# Shaping a nanobody against a plasmid stabilization protein

The target is a plasmid stabilization system protein from Sphaerospermopsis, or possibly one domain of it. The binding site takes in a helical surface with both hydrophobic and charged side chains, a strand near the N-terminus and a neighboring loop.

Target sequence: MNIAWTPKSLRSFKRLIRKYPNLRPLIEQTLLQLAEDPFYPSLRTHKLKGELANVWSCSIDYNYRILFEFVENTEDQQEAILLLNLGTHDEVY

Starting nanobody: QVQLQESGGGLVQAGGSLRLSCAASAAIFNAYMIGWYRQAPGKERAAAAAAWRDGSTYAADSVKGRFTISRDNAKNTVYLQMNSLKPEDTAVYYCAALELGSTIRAYWGQGTQVTVSS

Modelled complex:
Amino acid sequence: MNIAWTPKSLRSFKRLIRKYPNLRPLIEQTLLQLAEDPFYPSLRTHKLKGELANVWSCSIDYNYRILFEFVENTEDQQEAILLLNLGTHDEVY
Amino acid sequence: QVQLQESGGGLVQAGGSLRLSCAASAAIFNAYMIGWYRQAPGKERAAAAAAWRDGSTYAADSVKGRFTISRDNAKNTVYLQMNSLKPEDTAVYYCAALELGSTIRAYWGQGTQVTVSS
Repeated sequence: MNIAWTPKSLRSFKRLIRKYPNLRPLIEQTLLQLAEDPFYPSLRTHKLKGELANVWSCSIDYNYRILFEFVENTEDQQEAILLLNLGTHDEVY
Repeated sequence: QVQLQESGGGLVQAGGSLRLSCAASAAIFNAYMIGWYRQAPGKERAAAAAAWRDGSTYAADSVKGRFTISRDNAKNTVYLQMNSLKPEDTAVYYCAALELGSTIRAYWGQGTQVTVSS
């Protein structure tokens, strides 16, 4: 499954790997798994409620999350993932 | 079409060594990251080692000091040297690549079995 950046998620990714180099392998491992199967058990993927309707969350580790939504790729009409943000639980809620 | 192909798996006695190879297509070899993942029977797939385009590497704590990842640019091949093998290293080993362009693309090999007998 293809994954696309938003400007915000790309900025968050660059900030996190610069500030916390030990997170780099965890984030990238999470992206690999998300692209293969967004519902793989270790991701703990779930749909958010309230003001973040239609937004999904998965775990990088205990503290860090990726927020995303499912979108249709207009070029090949396959389902894709749009990354909305990455950060701690408090930063992305 | 095959983009990543693993080889070098097999049966080995505890304490032995194996070298896994991941042959990548030219388009994939310069991906942001190429790594090795393993899935033991009844367990989830987990990272063993990874190499980034900038030359940095990672090894999981369970294999640090025993497994070494390396690249051969002339052959578009990534290797996993596995030393001091233990029965708990028994798994299917997968090569995977992550490409971070305007979109993120992930590629997985089909896996190679490593079995470590006691």

Residues are numbered sequentially along each chain, not by an antibody scheme. Every structure and outcome here reflects a prediction model's reading of the interface, and none comes from an experiment. Each variant is compared with the baseline, the best design up to that point.

## 1. What do T103N and I104A do in CDR3?

Predicted affinity decreases sharply. In the baseline, T103 rests on the target's A4, while I104 forms a backbone hydrogen bond with the target's I3 and fits its side chain against I3, W5 and L31. The variant cannot be placed reliably. Alanine probably leaves that hydrophobic patch unfilled, though T103N may share the blame.

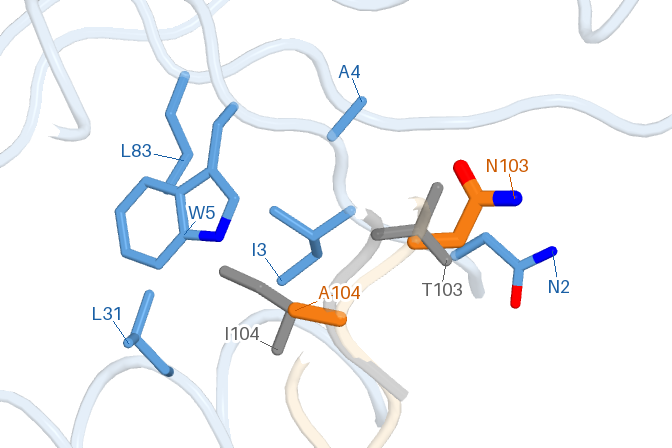
T103N and I104A, overlaid on the baseline pose near the target's I3, A4, W5 and L31, with old side chains in gray, new ones in orange and target residues in blue. Here and below, any dashes link polar atoms that lie close in one sampled model; the text follows the consensus of the predictions, so the two can differ.

## 2. How does the complex respond to I104L with A106E?

The pair is predicted to destabilize it greatly, and no dependable pose emerges. Leucine keeps the hydrophobic character of I104 but branches differently. A106 lies against the target's L32, where glutamate would bring bulk and charge to a nonpolar contact. Either mutation could be responsible.

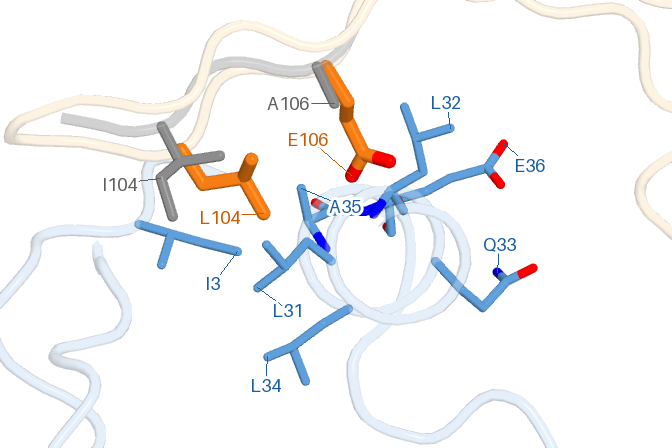
I104L and A106E, overlaid on the baseline pose near the target's I3, L31, L32 and E36.

## 3. What happens with Y58L and S102Y?

These mutations are predicted to be tolerated, with little net change. In CDR2, leucine covers the target's P25 as tyrosine does, and in CDR3, residue 102 only grazes the target's W5 either way. The binder's R45 and A47 gain backbone hydrogen bonds to the target's Q29, but its E44 leaves the target's Y40 and its D54 loses a salt bridge to the target's R24. These shifts may cancel out, and the baseline stays.

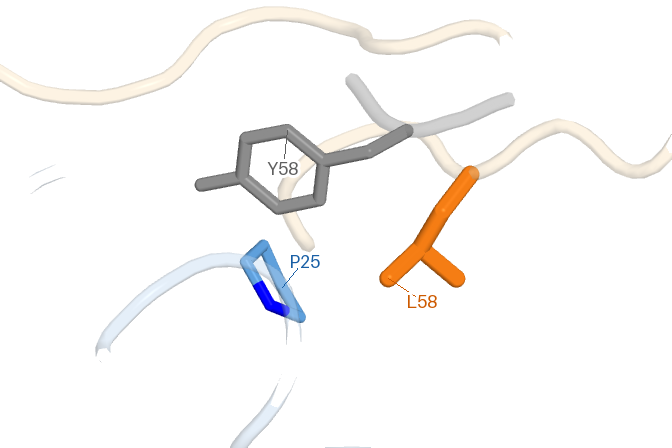
Y58L beside the target's P25.

## 4. What is the effect of G101I alone?

It is expected to reduce affinity. G101 in CDR3 makes a backbone hydrogen bond to the target's W5, and with isoleucine the binding pose becomes uncertain. Glycine allows backbone angles that a branched residue resists, which may matter to the loop in this particular baseline.

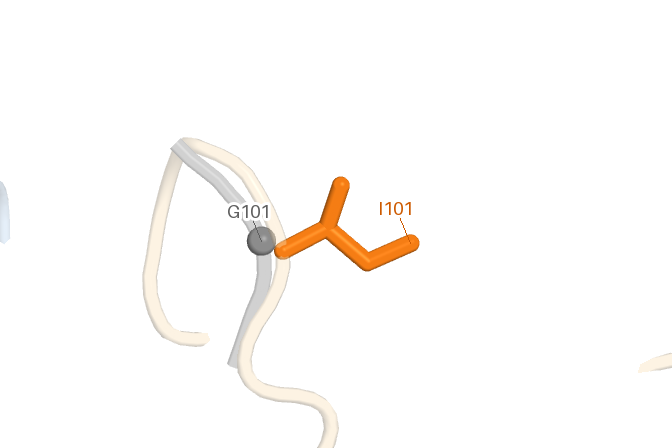
G101I, with no target residue near enough to draw.

## 5. How do L98V and R105V fare?

This CDR3 pair is predicted to be highly damaging, leaving no clear pose. L98 sits against the target's helix at E28, L31 and L32, whereas R105 just brushes the target's N2. The shorter reach of valine at 98 is the likelier cause, although the mutations are not separated.

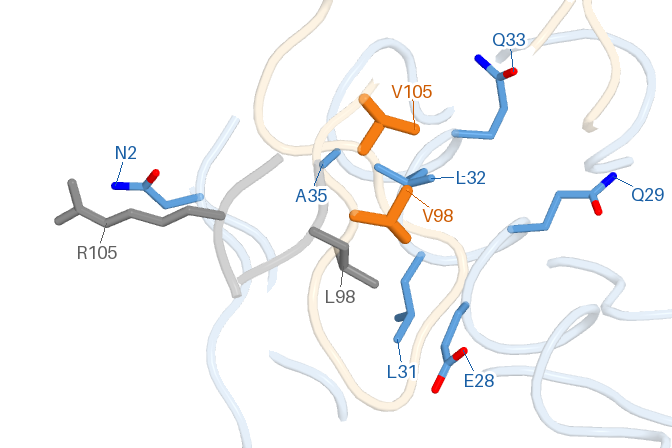
L98V and R105V, overlaid on the baseline pose near the target's N2, E28, L31 and L32.

## 6. And L98F by itself?

Predicted affinity decreases steeply, and the model cannot settle on a pose. Here the loss belongs to position 98 alone. Phenylalanine is hydrophobic too, so the space beside the target's E28, L31 and L32 appears to select for leucine's shape over a broad, rigid ring.

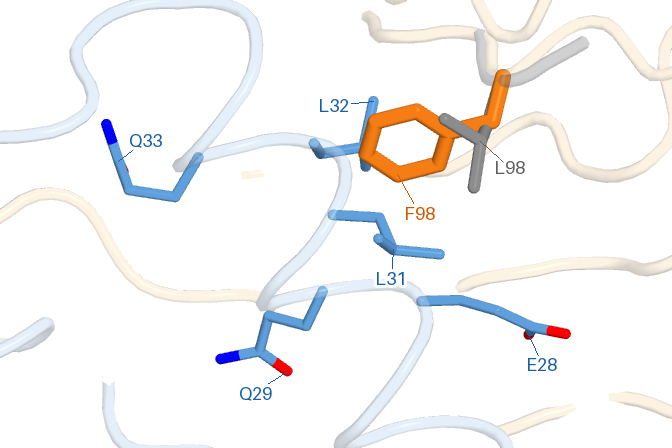
L98F, overlaid on the baseline pose near the target's E28, L31 and L32.

## 7. What follows from D54E and Y58W in CDR2?

Together they are expected to enhance affinity, and both enter the baseline. E54 keeps the salt bridge to the target's R24, and W58 keeps the contact with the target's P25. The framework's E44 also gains a hydrogen bond to the backbone of the target's S42. Glutamate's longer reach or tryptophan's wider face against proline could help, but neither can be singled out.

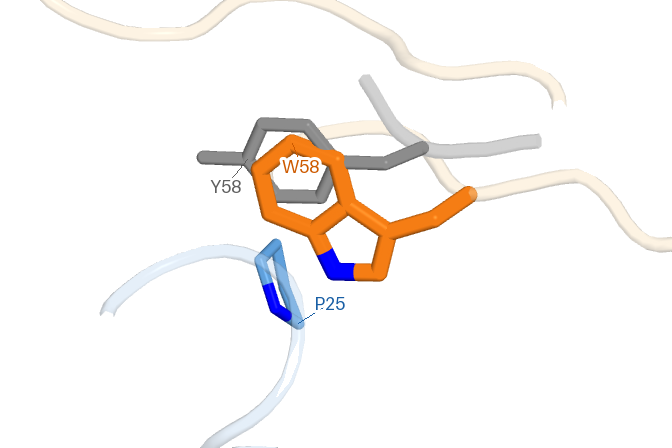
Y58W beside the target's P25.

## 8. What if W52R is combined with G101I?

The combination is predicted to stabilize the complex, and both mutations are carried forward. W52 in CDR2 lies across the target's R24, P25 and E28, hydrogen bonding to E28. Arginine gives up P25 and approaches the similarly charged R24, but forms a salt bridge with E28. The binder's M33 now meets E28 too.

In this baseline, G101 already has only a marginal contact with the target's W5, as does its replacement, while the binder's L100 gains a backbone hydrogen bond to W5. Since G101I alone is unfavorable in variant 4, the new salt bridge is a plausible source of the gain, though the background has also changed.

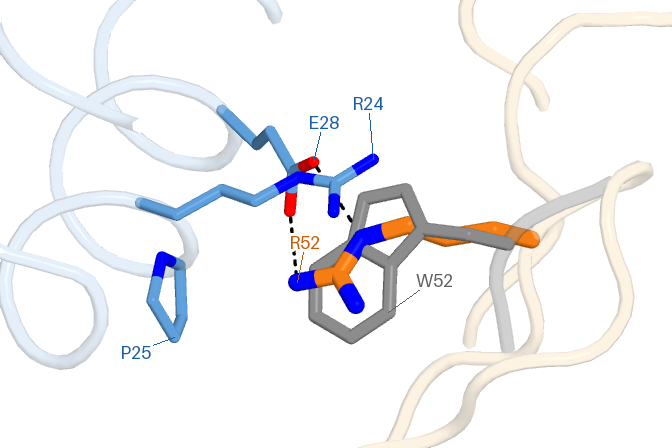
W52R among the target's R24, P25 and E28.

## 9. Where do Y32L and E54N lead?

Predicted affinity decreases dramatically, with no trustworthy pose. Y32 in CDR1 hydrogen bonds to the target's R24 and E28 and leans on E28, while E54 pairs with R24. Leucine has no hydroxyl and asparagine no charge, so the pair probably strips polar support from this end of the helix.

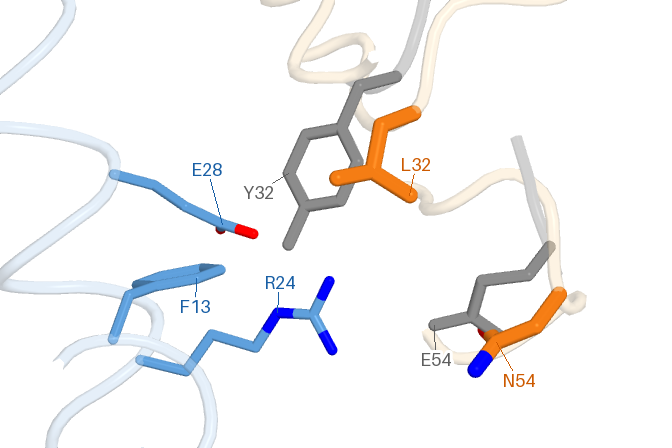
Y32L and E54N near the target's F13, R24 and E28.

## 10. What about threonine at two CDR3 positions, L98T and I104T?

The double mutation is predicted to be severely damaging, and the binder's placement is unresolved. In the baseline, L98 touches the target's E28 and L32, and I104 nestles among the target's I3, W5, L31 and L83. Threonine is smaller and more polar, so it likely covers these surfaces poorly.

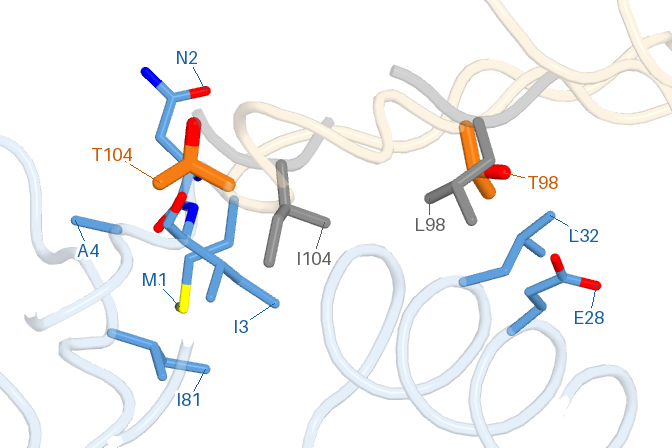
L98T and I104T, overlaid on the baseline pose near the target's I3, E28 and L32.

## 11. How does A97T with L98N compare?

It is expected to reduce affinity heavily, again without a reliable pose. A97 in CDR3 makes only glancing contact with the target's L32, while L98 presses on both E28 and L32. Asparagine is near leucine in size but polar, which probably suits this spot badly. A97T may contribute as well.

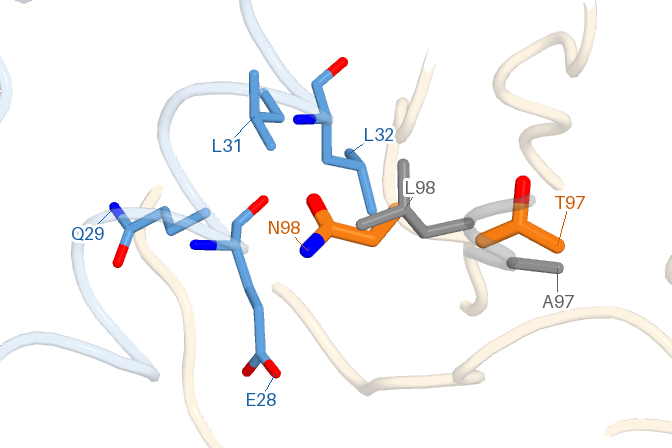
A97T and L98N, overlaid on the baseline pose near the target's E28, L31 and L32.

## 12. What does I104Y do on its own?

Tyrosine is predicted to destabilize the complex strongly, and the pose is left in doubt. The hollow formed by the target's I3, W5, L31 and L83 may be too tight for the ring, and a poor fit could also disturb the backbone hydrogen bond to I3. Like alanine, leucine and threonine, tyrosine lacks isoleucine's exact shape, but only this substitution is tested alone.

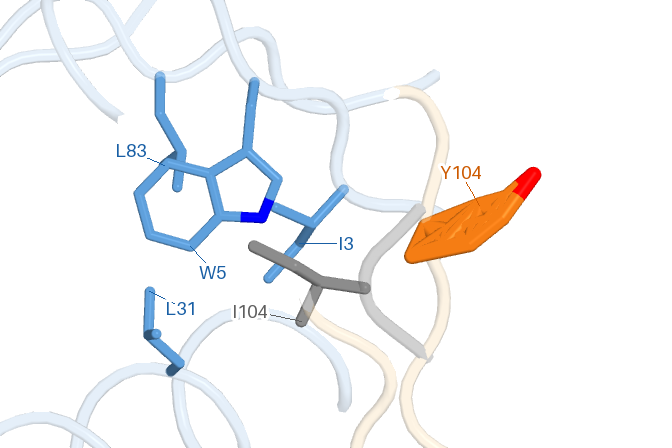
I104Y near the target's I3, W5, L31 and L83.

## 13. What comes of R105Q and A106W?

Predicted affinity decreases by a wide margin, and no convincing pose is found. In this baseline, R105 lies along the target's N2 and hydrogen bonds to it, and A106 touches the target's L32. Tryptophan may crowd a contact suited to a methyl group, though the loss of arginine could also matter.

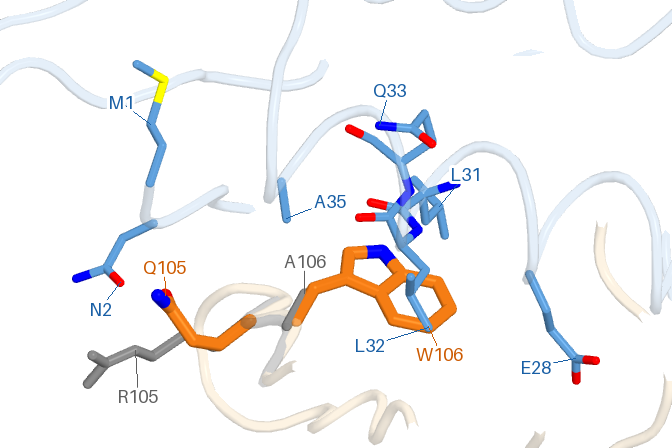
R105Q and A106W, overlaid on the baseline pose near the target's N2, L31 and L32.

## 14. How does S102P affect the design?

Proline is predicted to be advantageous and joins the baseline. Both residues only skim the target's W5, so contacts do not explain the gain. Proline may restrain CDR3 in a shape that suits the site.

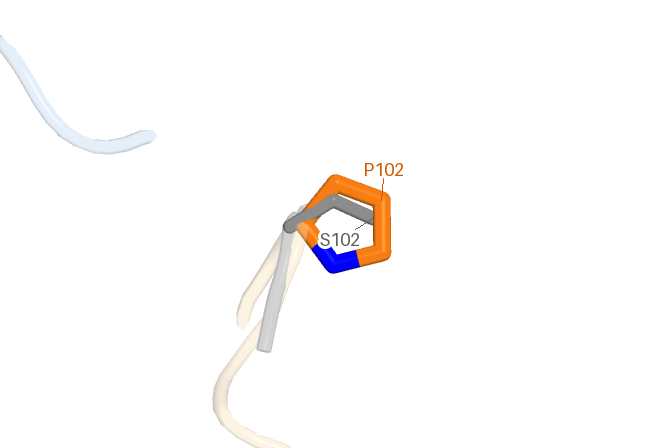
S102P, with no target residue near enough to draw.

## 15. What happens on returning to the starting residues with R52W and W58Y?

The reversal is expected to reduce affinity substantially. W52 regains the target's P25 but trades the salt bridge with E28 for a hydrogen bond, and Y58 still covers P25. The binder's M33 loses the target's E28, while its Y37 picks up the target's Q29. The missing charge pair is a reasonable explanation, but the smaller ring at 58 may count too.

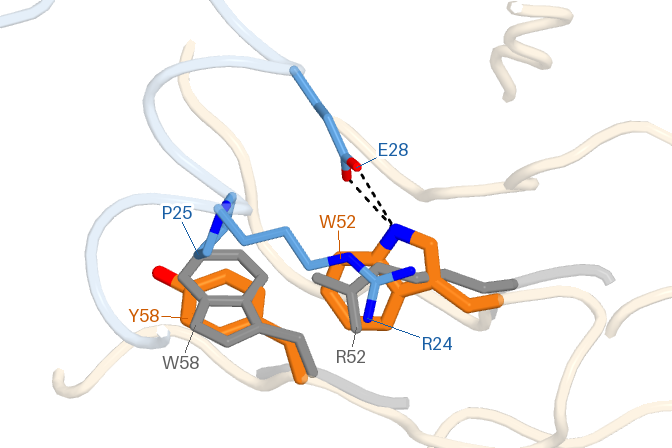
R52W and W58Y near the target's R24, P25 and E28.

## 16. How do Y32L and I101W play out?

They are predicted to be damaging. Leucine in CDR1 loses tyrosine's hydrogen bonds to the target's R24 and E28 and keeps only a faint contact with R24. The binder's E54 also loses its salt bridge to R24, though its Y37 gains the target's Q29. I101 grazes the target's W5 and L10, and tryptophan grazes only L10. As in variant 9, the evidence points toward lost polar contacts, without isolating Y32L.

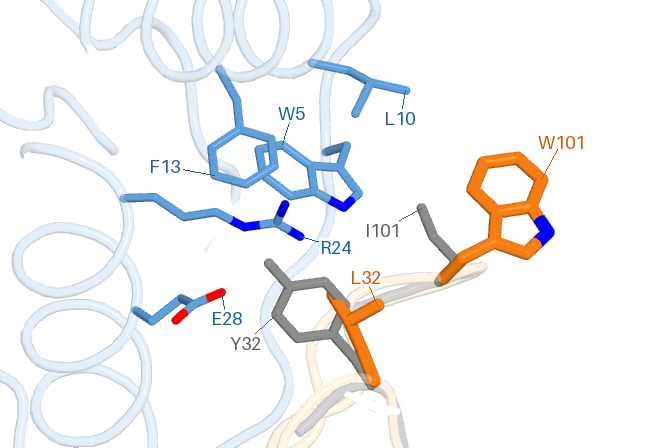
Y32L and I101W near the target's W5, L10, R24 and E28.

## 17. What results from R52W with W58I?

The pair is predicted to destabilize the complex markedly. I58 still touches the target's P25, but W52 again replaces the salt bridge to E28 with a hydrogen bond, and the binder's M33 leaves E28. New framework contacts, from Y37 to the target's Q29 and from E44 to the target's P41 and S42, do not compensate. The resemblance to variant 15 suggests that R52 matters, although both variants also remove W58.

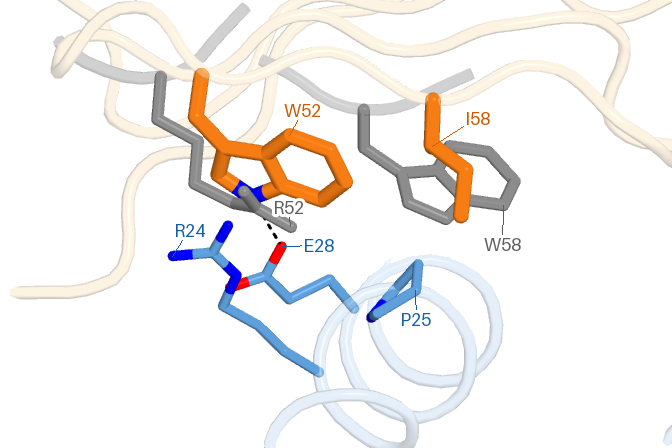
R52W and W58I near the target's R24, P25 and E28.

## Which design comes out best?

Variant 14 does, carrying W52R, D54E, Y58W, G101I and S102P. Its interface is modelled with confidence, and its predicted affinity is far above that of the starting nanobody.

Final nanobody: QVQLQESGGGLVQAGGSLRLSCAASAAIFNAYMIGWYRQAPGKERAAAAAARREGSTWAADSVKGRFTISRDNAKNTVYLQMNSLKPEDTAVYYCAALELIPTIRAYWGQGTQVTVSS

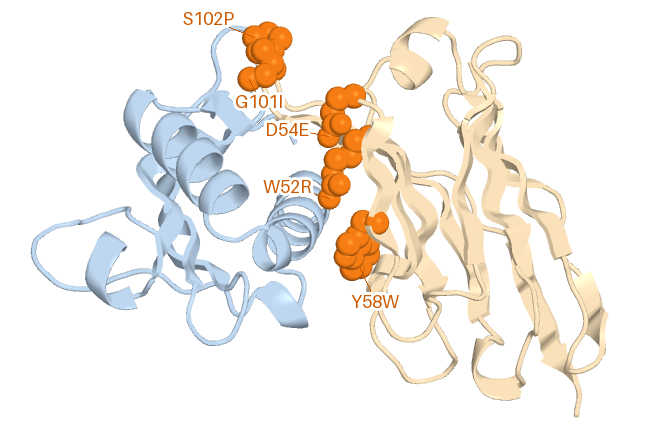
The final complex, with the target in pale blue, the binder in pale orange and side chains that differ from the start as orange spheres.

## What does this target want from a binder?

The predictions favor a closely fitted hydrophobic core in CDR3. Leucine at 98 meets the target's E28 and L32, while isoleucine at 104 lies against the target's I3, W5 and L31 and pairs with the backbone of I3. Aromatic replacements at either position are predicted to be very damaging, and every variant with another substitution there also fares poorly. A small residue at 106, against the target's L32, appears preferable to a bulky or charged one.

Around the target's R24 and E28, the predictions favor complementary polar groups: tyrosine at 32, arginine at 52 and an acidic residue at 54. Position 58 seems to need a nonpolar surface over the target's P25, with tryptophan in the best design. These preferences come from paired mutations and are less certain individually.

Proline is favored at 102 despite making little contact, while isoleucine at 101 appears acceptable only in some backgrounds. The main things to avoid are reshaping the side chains at 98 and 104 and removing the binder's polar partners for the target's R24 and E28.